Scientist: The target is a putative nickel-responsive regulator from bacteria, with this sequence: MDRLARFGVSMEEGLLRQFDQIVAERQWANRSEAVRDMVRQLLVEKSWANQQGEVCATLTFVYDHHVTDLQARFTHLQHEHEGVVLAATHVHLDHHNCLEVLVLKGPAERIESLANRILGTRGVKHGQLVRSVPVGEL

The starting minibinder is: GIRIEISITFKSKKAAILFIELVMFFNAMLFGGGNGFYYPYASEKTLKKLLKKAKKIMDPDELKALKKVFKVLKDFKKLLDDDDDDDQ

Co-folded model of the target and the binder:
């Protein structure tokens, strides 16, 4: 069980006002939540840059399944990156739209390669790569 | 790997678009800590607002599909968090 710790921060009043404005604009509940999210994001960035060990991510995208060969192309790309795709959720939304969420784990370079190739494919819409790390590495 | 397939026919384009928005939003909250990059409004307040909108425009089957996707994403997050290997 991880205990909470406190620390204090001082900064120029003008900077603090700008920070509080950003906290409100981004709908963080308070300064502490904002700071924790920023720290976690910096740790994720460090892990992805470090290239030691494995990281994880999710790739969410929408595509038109009427564009010929998209499903075959995605299958081929996932096969080329075998071992990176842990899980997939496929949702058929309508005749023109499929939503796919891939859960990815592996070397950051392989995850980014797969994501860039999928998101750069004609017919893909609404792409989002959410970078993360396994909890034990934070 | 694990592959889950969900098929749903939405009765309106508005419901389908909201479904996509909710899935992407919830995923960002679970895996990304809510607000790292391109999702400056991924917060619990915003999620509640979107869910309120969903209850107004989605029928029960559409809401059931959304709930199933949310559960699948939560289960995947749990698998990733529980997939720590023993250190020796």
């Amino acid at each position: 069980m991880d205990r909470l710790a406190r620390f204090g921060v001082s900064m120029e009043e003008g900077l603090l006002r700008q920070f509080d404005q950003i906290v409100a604009e981004r709908q963080w509940a308070n300064r502490s939540e904002a700071v924790r999210d920023m720290v976690r994001q910096l740790l994720v960035e460090k892990s992805w840059a470090n290239q030691q060990g494995e990281v994880c991510a999710t790739l969410t995208f929408v595509y038109d399944h009427h564009v010929t060969d998209l499903q075959a192309r995605f299958t081929h790309l996932q096969h080329e990156h075998e071992g990176v795709v842990l899980a997939a959720t496929h949702v058929h939304l309508d005749h023109h739209n499929c939503l796919e969420v891939l859960v990815l784990k592996g070397p950051a370079e392989r995850i980014e390669s797969l994501a860039n190739r999928i998101l750069g494919t004609r017919g893909v819409k609404h792409g989002q790569l959410v970078r993360s790390v396994p909890v034990g590495e934070l | 790997g694990i592959r889950i397939e969900i098929s749903i026919t939405f009765k309106s384009k508005k419901a389908a678009i909201l479904f996509i928005e909710l899935v992407m939003f919830f995923n960002a909250m679970l895996f990304g800590g809510g607000n790292g990059f391109y999702y400056p409004y991924a917060s619990e307040k915003t999620l509640k607002k979107l869910l309120k909108k969903a209850k107004k425009i989605m029928d029960p089957d559409e809401l059931k599909a959304l709930k199933k996707v949310f559960k699948v994403l939560k289960d995947f997050k749990k698998l990733l968090d529980d997939d720590d290997d023993d250190d020796q």

Colleague: All the structures and binding outcomes here are computer predictions, not measurements.

Scientist: Does making I6F, F76M, D81E and D83E together cost us any binding?

Colleague: Yes, predicted binding falls. The binder's Asp83 has a salt bridge to target Lys105, which the longer Glu83 fails to keep. Phe6 preserves the strand's backbone pairing with target His90 and His92, while Met76 and Glu81 retain their predecessors' contacts. The lost bridge may matter, but no edit is isolated.

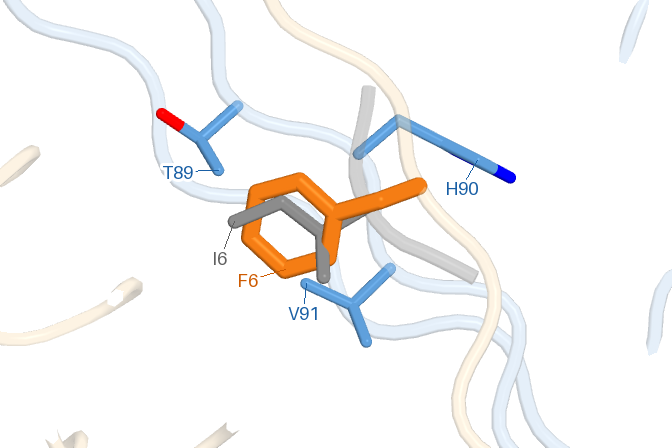
I6F beside target Thr89, His90 and Val91, with the old side chain gray, the new one orange and target residues blue. In every panel, a dashed line is a polar contact in that particular model; the discussion ignores those that don't recur across predictions.

Scientist: Were the binder to carry R3Y, S43L, L73Q and F76P, how would it fare?

Colleague: Likely far worse than the parent, still our starting design. The modelled pose shifts. Tyr3 cannot form Arg3's salt bridge to target Glu100, and Leu43 lacks Ser43's hydrogen bond to target Gln27. Gln73 puts a polar group against target Val101, while Pro76 loses target Ala88 and Val103 and may distort the binder's third helix.

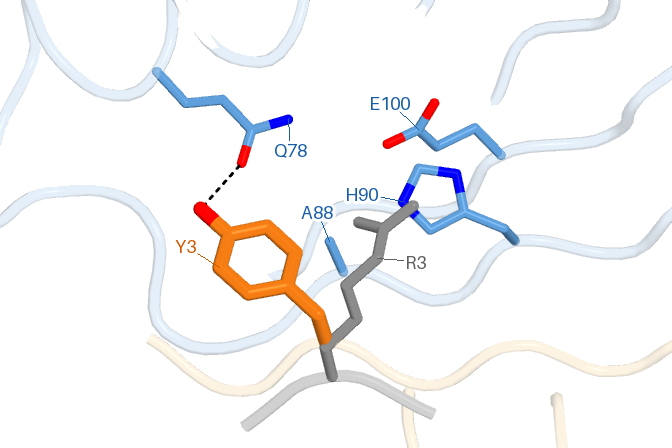
R3Y near target Gln78, Ala88, His90 and Glu100.

Scientist: I'm thinking about I20L, V23I, N27I and F31Y. Worth it?

Colleague: Probably not; predicted binding drops steeply, with no reliable placement on the target. In the parent, these first-helix residues lie along the target's sheet, with Asn27 hydrogen-bonding to target Thr58. Isoleucine cannot supply that bond, and the other new shapes may fit poorly, though that is inference.

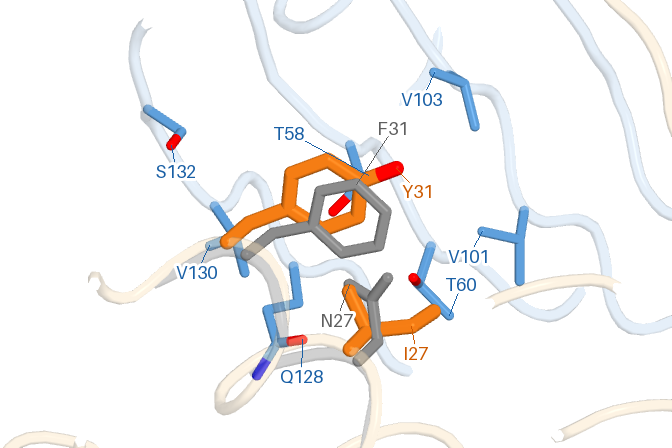
F31Y and N27I, laid onto the parent's pose, near target Thr58, Thr60, Val130 and Ser132.

Scientist: True or false: I2L with F76Q would outperform the parent.

Colleague: False, it is predicted to underperform. Leu2 keeps Ile2's backbone bonds to target Leu86 and Ala88. Phe76 covers target Ala87, Ala88 and Val103; Gln76 gives up Ala88 and hydrogen-bonds to target Thr89. That bond may not repay the loss of a large nonpolar ring here.

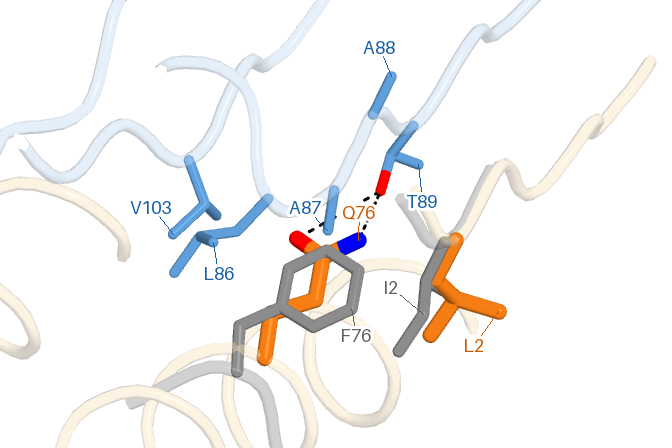
F76Q and I2L with target Leu86, Ala87, Ala88, Thr89 and Val103.

Scientist: What happens to binding if we go with E5N and M24E?

Colleague: Nothing really; the prediction is roughly unchanged, so the parent stays. Asn5 only grazes target His90, where Glu5 rested. Met24 lies against target Thr60, His126 and Gln128, and Glu24 exchanges that packing for a hydrogen bond to His126, possibly an even trade.

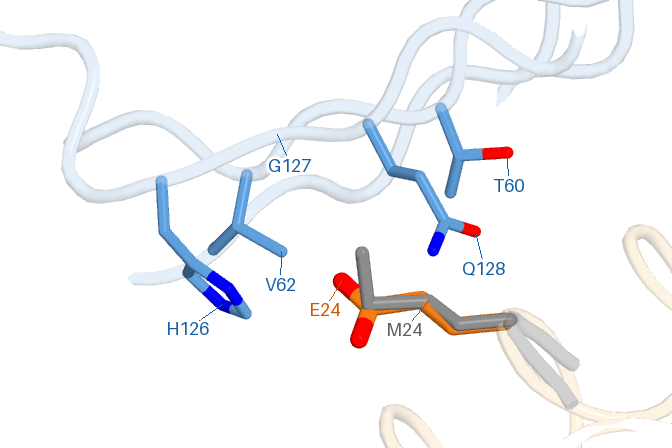
M24E near target Thr60, His126 and Gln128.

Scientist: Would a mutant with E5N and F76Q outcompete the parent?

Colleague: No, it is predicted to lose. Asn5 again draws back from target His90, Gln76 again trades target Ala88 for a bond to Thr89, and binder Phe37 leaves target Gln41. Two weaker mutants now share F76Q, which makes it the likelier cause.

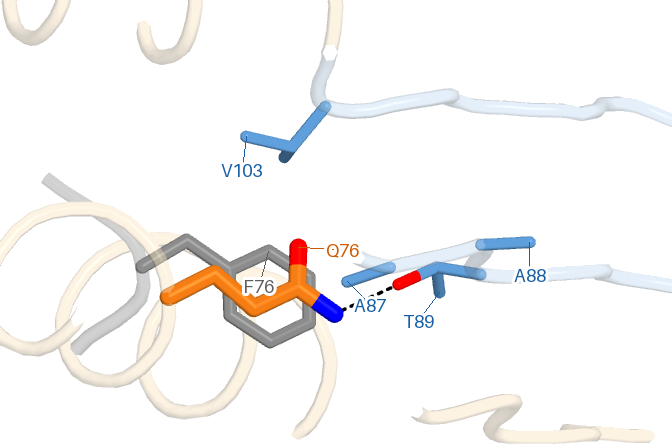
F76Q among target Ala87, Ala88, Thr89 and Val103.

Scientist: Do I20F, V23I, G36T and F37Y cost us anything?

Colleague: Yes, some binding is lost in the model. Ile20 touches target Val62 and Leu93; the bulkier Phe20 keeps Val62 but swaps Leu93 for Thr60, Leu99 and His126. Ile23 loses Val23's contact with target Leu99. In the binder's loop, Thr36 just brushes target Gln128 and Tyr37 lets go of Gln41. Wider reach at position 20 evidently doesn't rescue this combination.

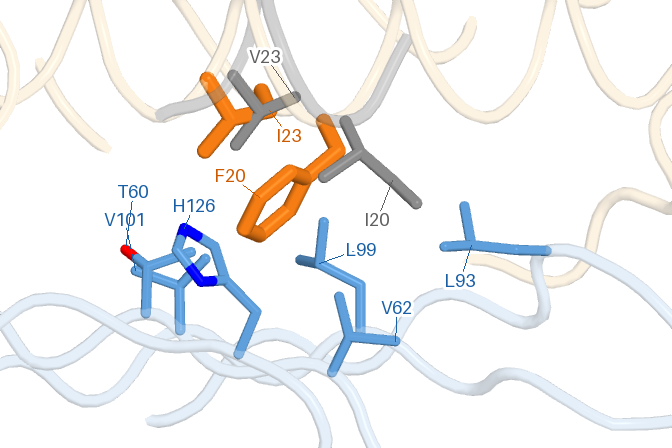
I20F and V23I near target Thr60, Val62, Leu93, Leu99, Val101 and His126.

Scientist: How would the binder fare with I6R, F37M, V72I and F76V?

Colleague: Likely much worse, and the model cannot settle on a pose. Arg6 would bring a charge to where Ile6 meets the nonpolar target Val91, and Val76 offers far less surface than phenylalanine. The other edits alter residues touching target Gln41 and Thr89, so blame cannot be assigned.

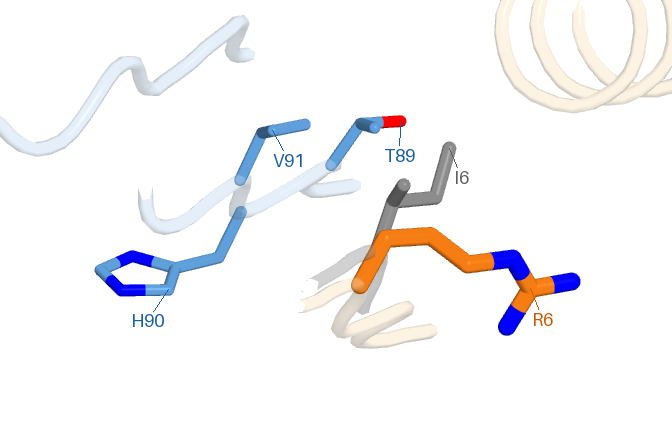
I6R with target Thr89, His90 and Val91.

Scientist: Is R3I with L80E worth trying?

Colleague: Probably not; a large fall in binding is predicted, again without a dependable pose. Ile3 removes the charge that pairs with target Glu100. Glu80 introduces one where Leu80 nestles against target Cys56 and Val103, and burying a carboxylate is generally costly. Either could be responsible.

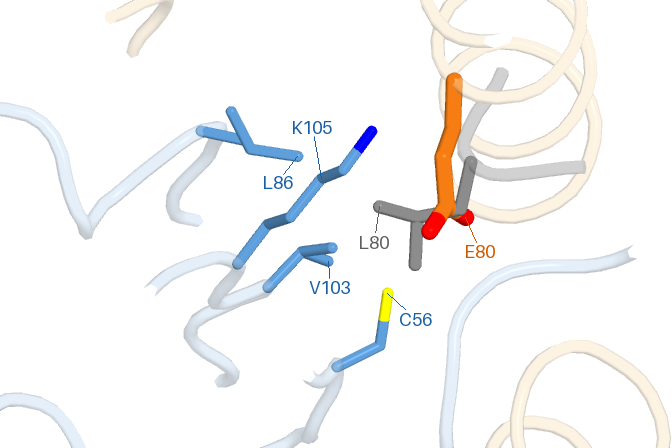
L80E near target Cys56, Leu86, Val103 and Lys105.

Scientist: True or false: A28E with D81N would beat the parent.

Colleague: False, the two are predicted to tie. Glu28 reaches target Val130, which Ala28 only skims. Asn81 rests on target Val135 just as Asp81 does, suggesting that this contact needs no charge. Neither edit is kept.

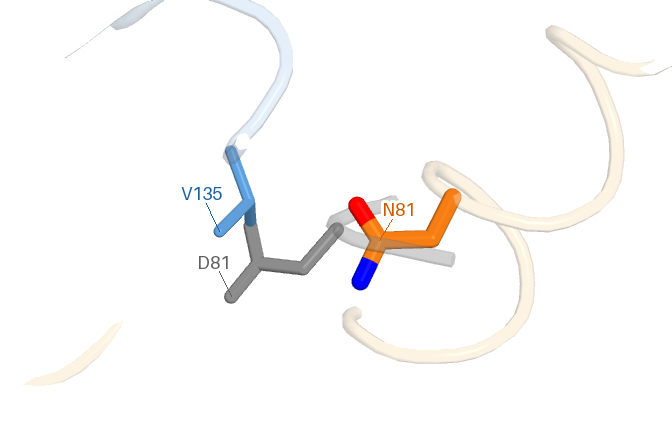
D81N beside target Val135.

Scientist: What happens with F19M and F31S?

Colleague: Predicted binding gets weaker. Phe19 spans target Val91, Leu93 and Leu99, whereas Met19 holds only Leu93. Ser31 hydrogen-bonds to target Thr58 and touches Val130, but Phe31's backbone bond to target Ser132 disappears. Losing both rings plausibly leaves the target's sheet less well covered.

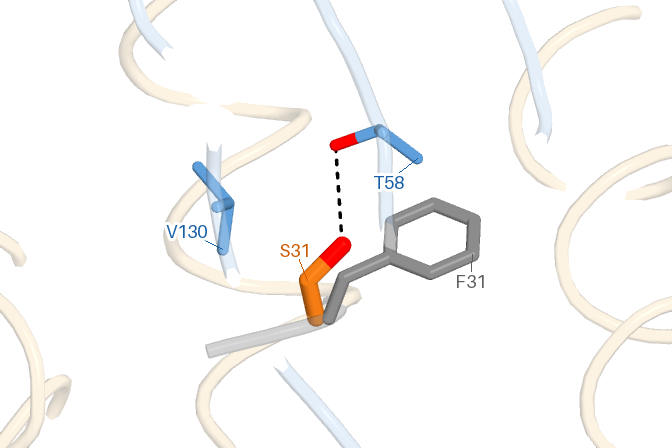
F31S with target Thr58 and Val130.

Scientist: Would K45R with F76D outcompete the parent?

Colleague: No, plausibly it would lose. Arg45, in the binder's second helix, makes fuller contact with target Gln27 than Lys45 does. Asp76, however, keeps only target Val103, abandoning Ala87 and Ala88. A short, charged side chain seems ill-suited to that nonpolar patch.

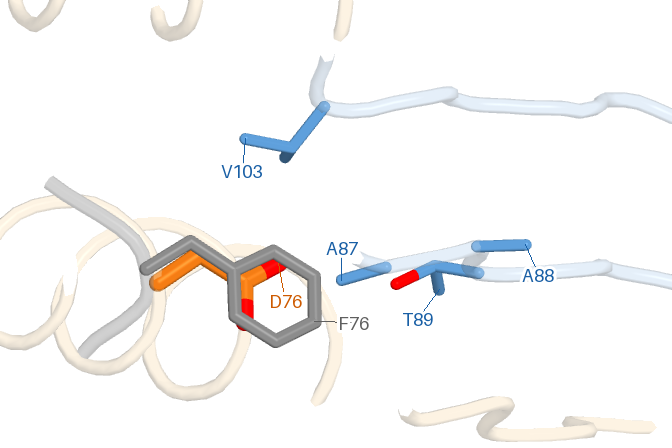
F76D near target Ala87, Ala88, Thr89 and Val103.

Scientist: Is there a cost to I6V with P40L?

Colleague: Yes, computed binding declines. Val6 keeps the backbone pairing and the contact with target Val91. The binder's loop loses Pro40's faint touch on target Arg26, and its Ile4 comes off target Thr89. These small differences don't clearly explain the result.

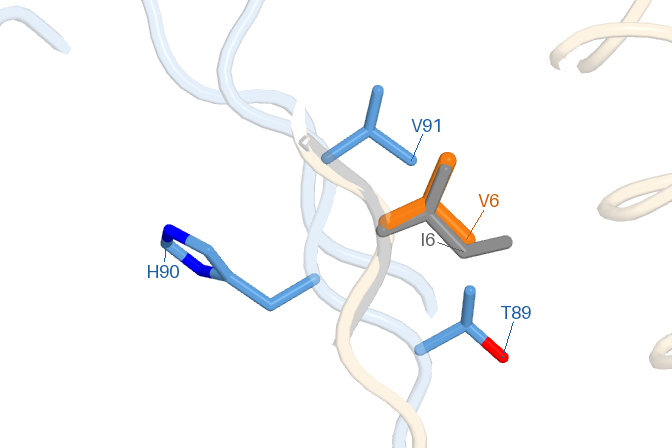
I6V with target Thr89, His90 and Val91.

Scientist: Were the binder to carry F31L and D84E, how would it do?

Colleague: Likely worse than the parent. Leu31 touches target Thr58, Val130 and Ser132, yet the backbone hydrogen bond to Ser132 is gone. Glu84 loses Asp84's glancing contact with target Pro134 and Gly136. Perhaps phenylalanine positions the end of the first helix in a way leucine cannot.

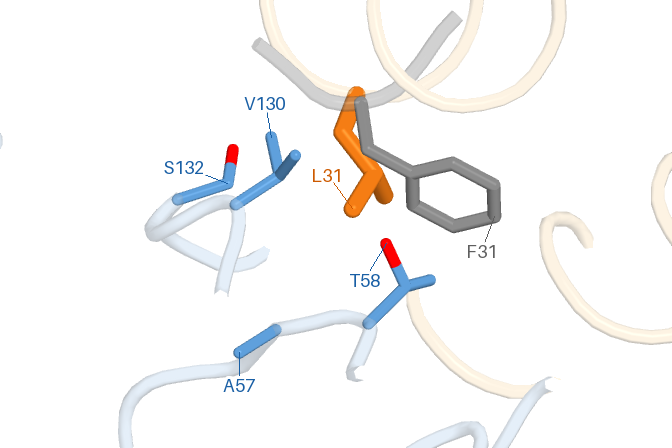
F31L near target Ala57, Thr58, Val130 and Ser132.

Scientist: I'm considering I8V and A16M. Worth it?

Colleague: Probably, yes. A gain in binding is predicted, and this mutant becomes the parent. Val8 keeps Ile8's backbone bond to target His92. Ala16 has no lasting contact, but the longer, flexible Met16 reaches target Leu93 and Asn97. Filling that space may explain the gain, even though binder Phe19 loses target Leu99 and Arg3 slips off Ala88. Neither edit is tested alone.

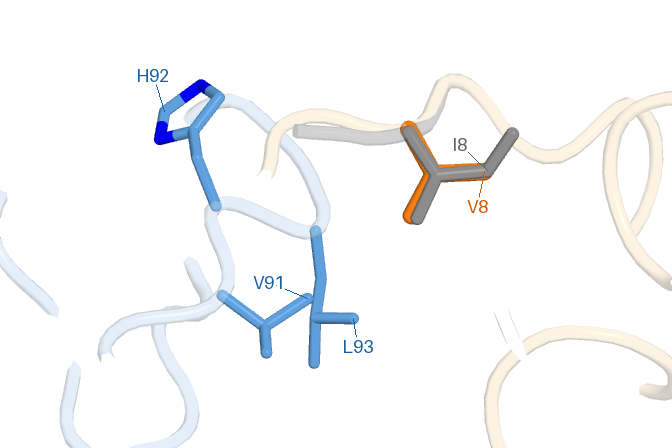
I8V beside target Val91, His92 and Leu93.

Scientist: True or false: adding I4S, E5N, T9E and N35S would outperform this new parent.

Colleague: True, according to the prediction, so all four are carried forward. Thr9 hardly meets target Leu93, while Glu9 hydrogen-bonds to target His92 and the backbone of His95, and lies against Asp94. Binder Phe10 gains a backbone bond to Leu93, extending the strand pairing. Ser4 preserves Ile4's backbone bonds and sits against target Thr89, and Asn5 stays marginal at target His90. Ser35 replaces a faint contact with target Arg40 by a hydrogen bond to Asp37. The added polar bonds probably help, but the credit is shared.

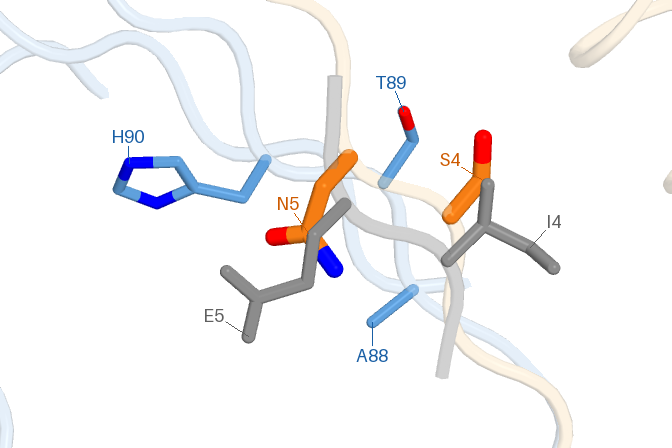
I4S and E5N along target Ala88, Thr89 and His90.

Scientist: What happens if we make I2L and F76Q on this parent?

Colleague: Predicted binding is roughly unchanged, and the parent stays. Leu2 adds contact with target Ala87. Gln76 again loses target Ala88 and bonds to Thr89, while binder Ser4 loses its bond to Thr89 and Val69 leaves target Val91. This same pair weakened the starting design, so the interface gained since may cushion it.

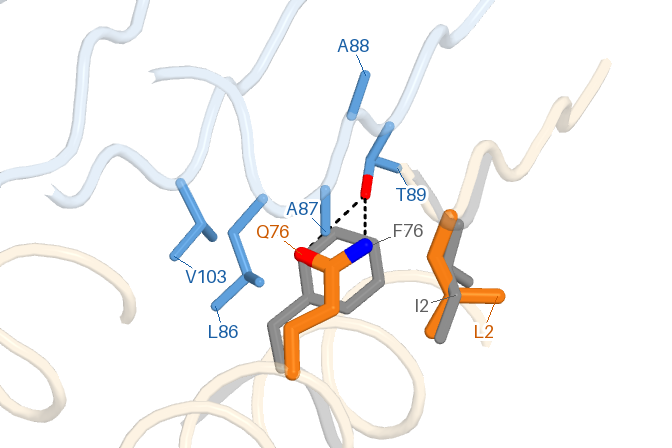
F76Q and I2L beside target Leu86, Ala87, Ala88, Thr89 and Val103.

Scientist: Would M24E with F76Q outcompete the parent?

Colleague: Plausibly not; they look evenly matched in the model. Glu24 keeps Met24's contacts with target Thr60 and His126 and adds a hydrogen bond to His126. Gln76 makes the same trade as before, with the same losses at binder Ser4 and Val69. Both polar edits seem tolerated, but neither is kept.

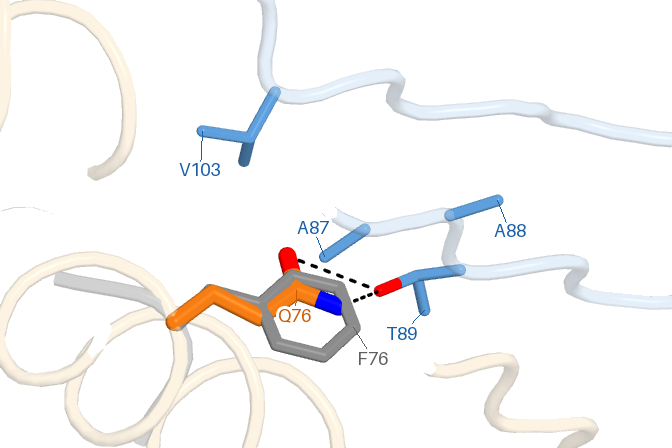
F76Q with target Ala87, Ala88, Thr89 and Val103.

Scientist: Do V8T and F31K cost us any binding?

Colleague: Yes, a loss is predicted. Thr8 keeps the backbone bond to target His92, but this more polar residue gives up Val8's contact with target Leu93. Lys31 holds neither target Thr58 nor Ser132. Binder Ser4 also parts from target Thr89, and Glu9 from His95. New contacts along the first helix apparently don't compensate.

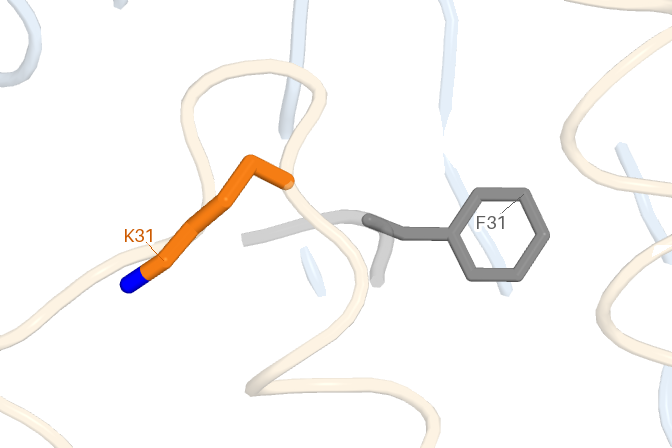
F31K, with the parent laid onto the mutant's pose and no target residue close enough to draw.

Scientist: Which design is best overall?

Colleague: The one carrying I4S, E5N, I8V, T9E, A16M and N35S. It has a confidently modelled interface and is predicted to bind far better than the starting design: GIRSNISVEFKSKKAMILFIELVMFFNAMLFGGGSGFYYPYASEKTLKKLLKKAKKIMDPDELKALKKVFKVLKDFKKLLDDDDDDDQ

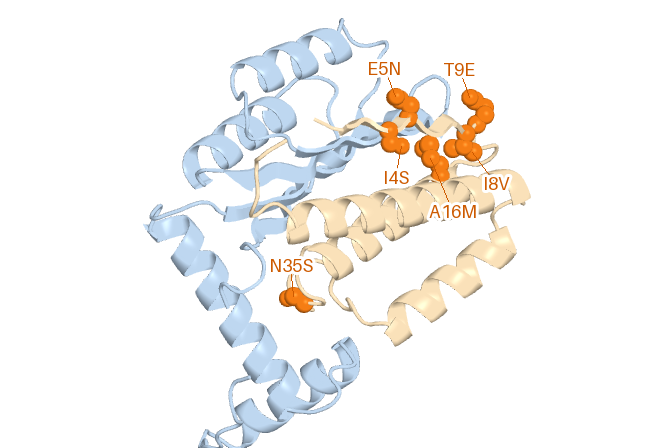
The whole final complex, with the target pale blue, the binder pale orange and side chains that differ from the start as orange spheres.

Scientist: So what does this target want from a binder?

Colleague: The predictions favor a strand, from binder position 2 to 10, whose backbone pairs with the target from Leu86 to Leu93. Serine suffices at position 4, and the best design has compact nonpolar Ile6 and Val8 against target Val91 and Leu93.

They also favor nonpolar cover for the target's sheet, from Met16, Phe19, Ile20 and Val23 in the first helix and Val72, Leu73 and Leu80 in the third. Phenylalanine looks best at 31, since every mutant replacing it does worse. It is also the safer choice at 76, although the improved binder tolerates glutamine there. Positions 5, 24 and 81 seem more forgiving.

Polar partners complete the interface: binder Arg3 with target Glu100, Glu9 with His92 and His95, Asn27 with Thr58, Ser35 with Asp37, Ser43 with Gln27, and Asp83 with Lys105. With the caution that all these edits come in groups, the predictions argue against breaking those salt bridges, placing charges at binder positions 6, 31, 76 or 80, or putting proline in the third helix.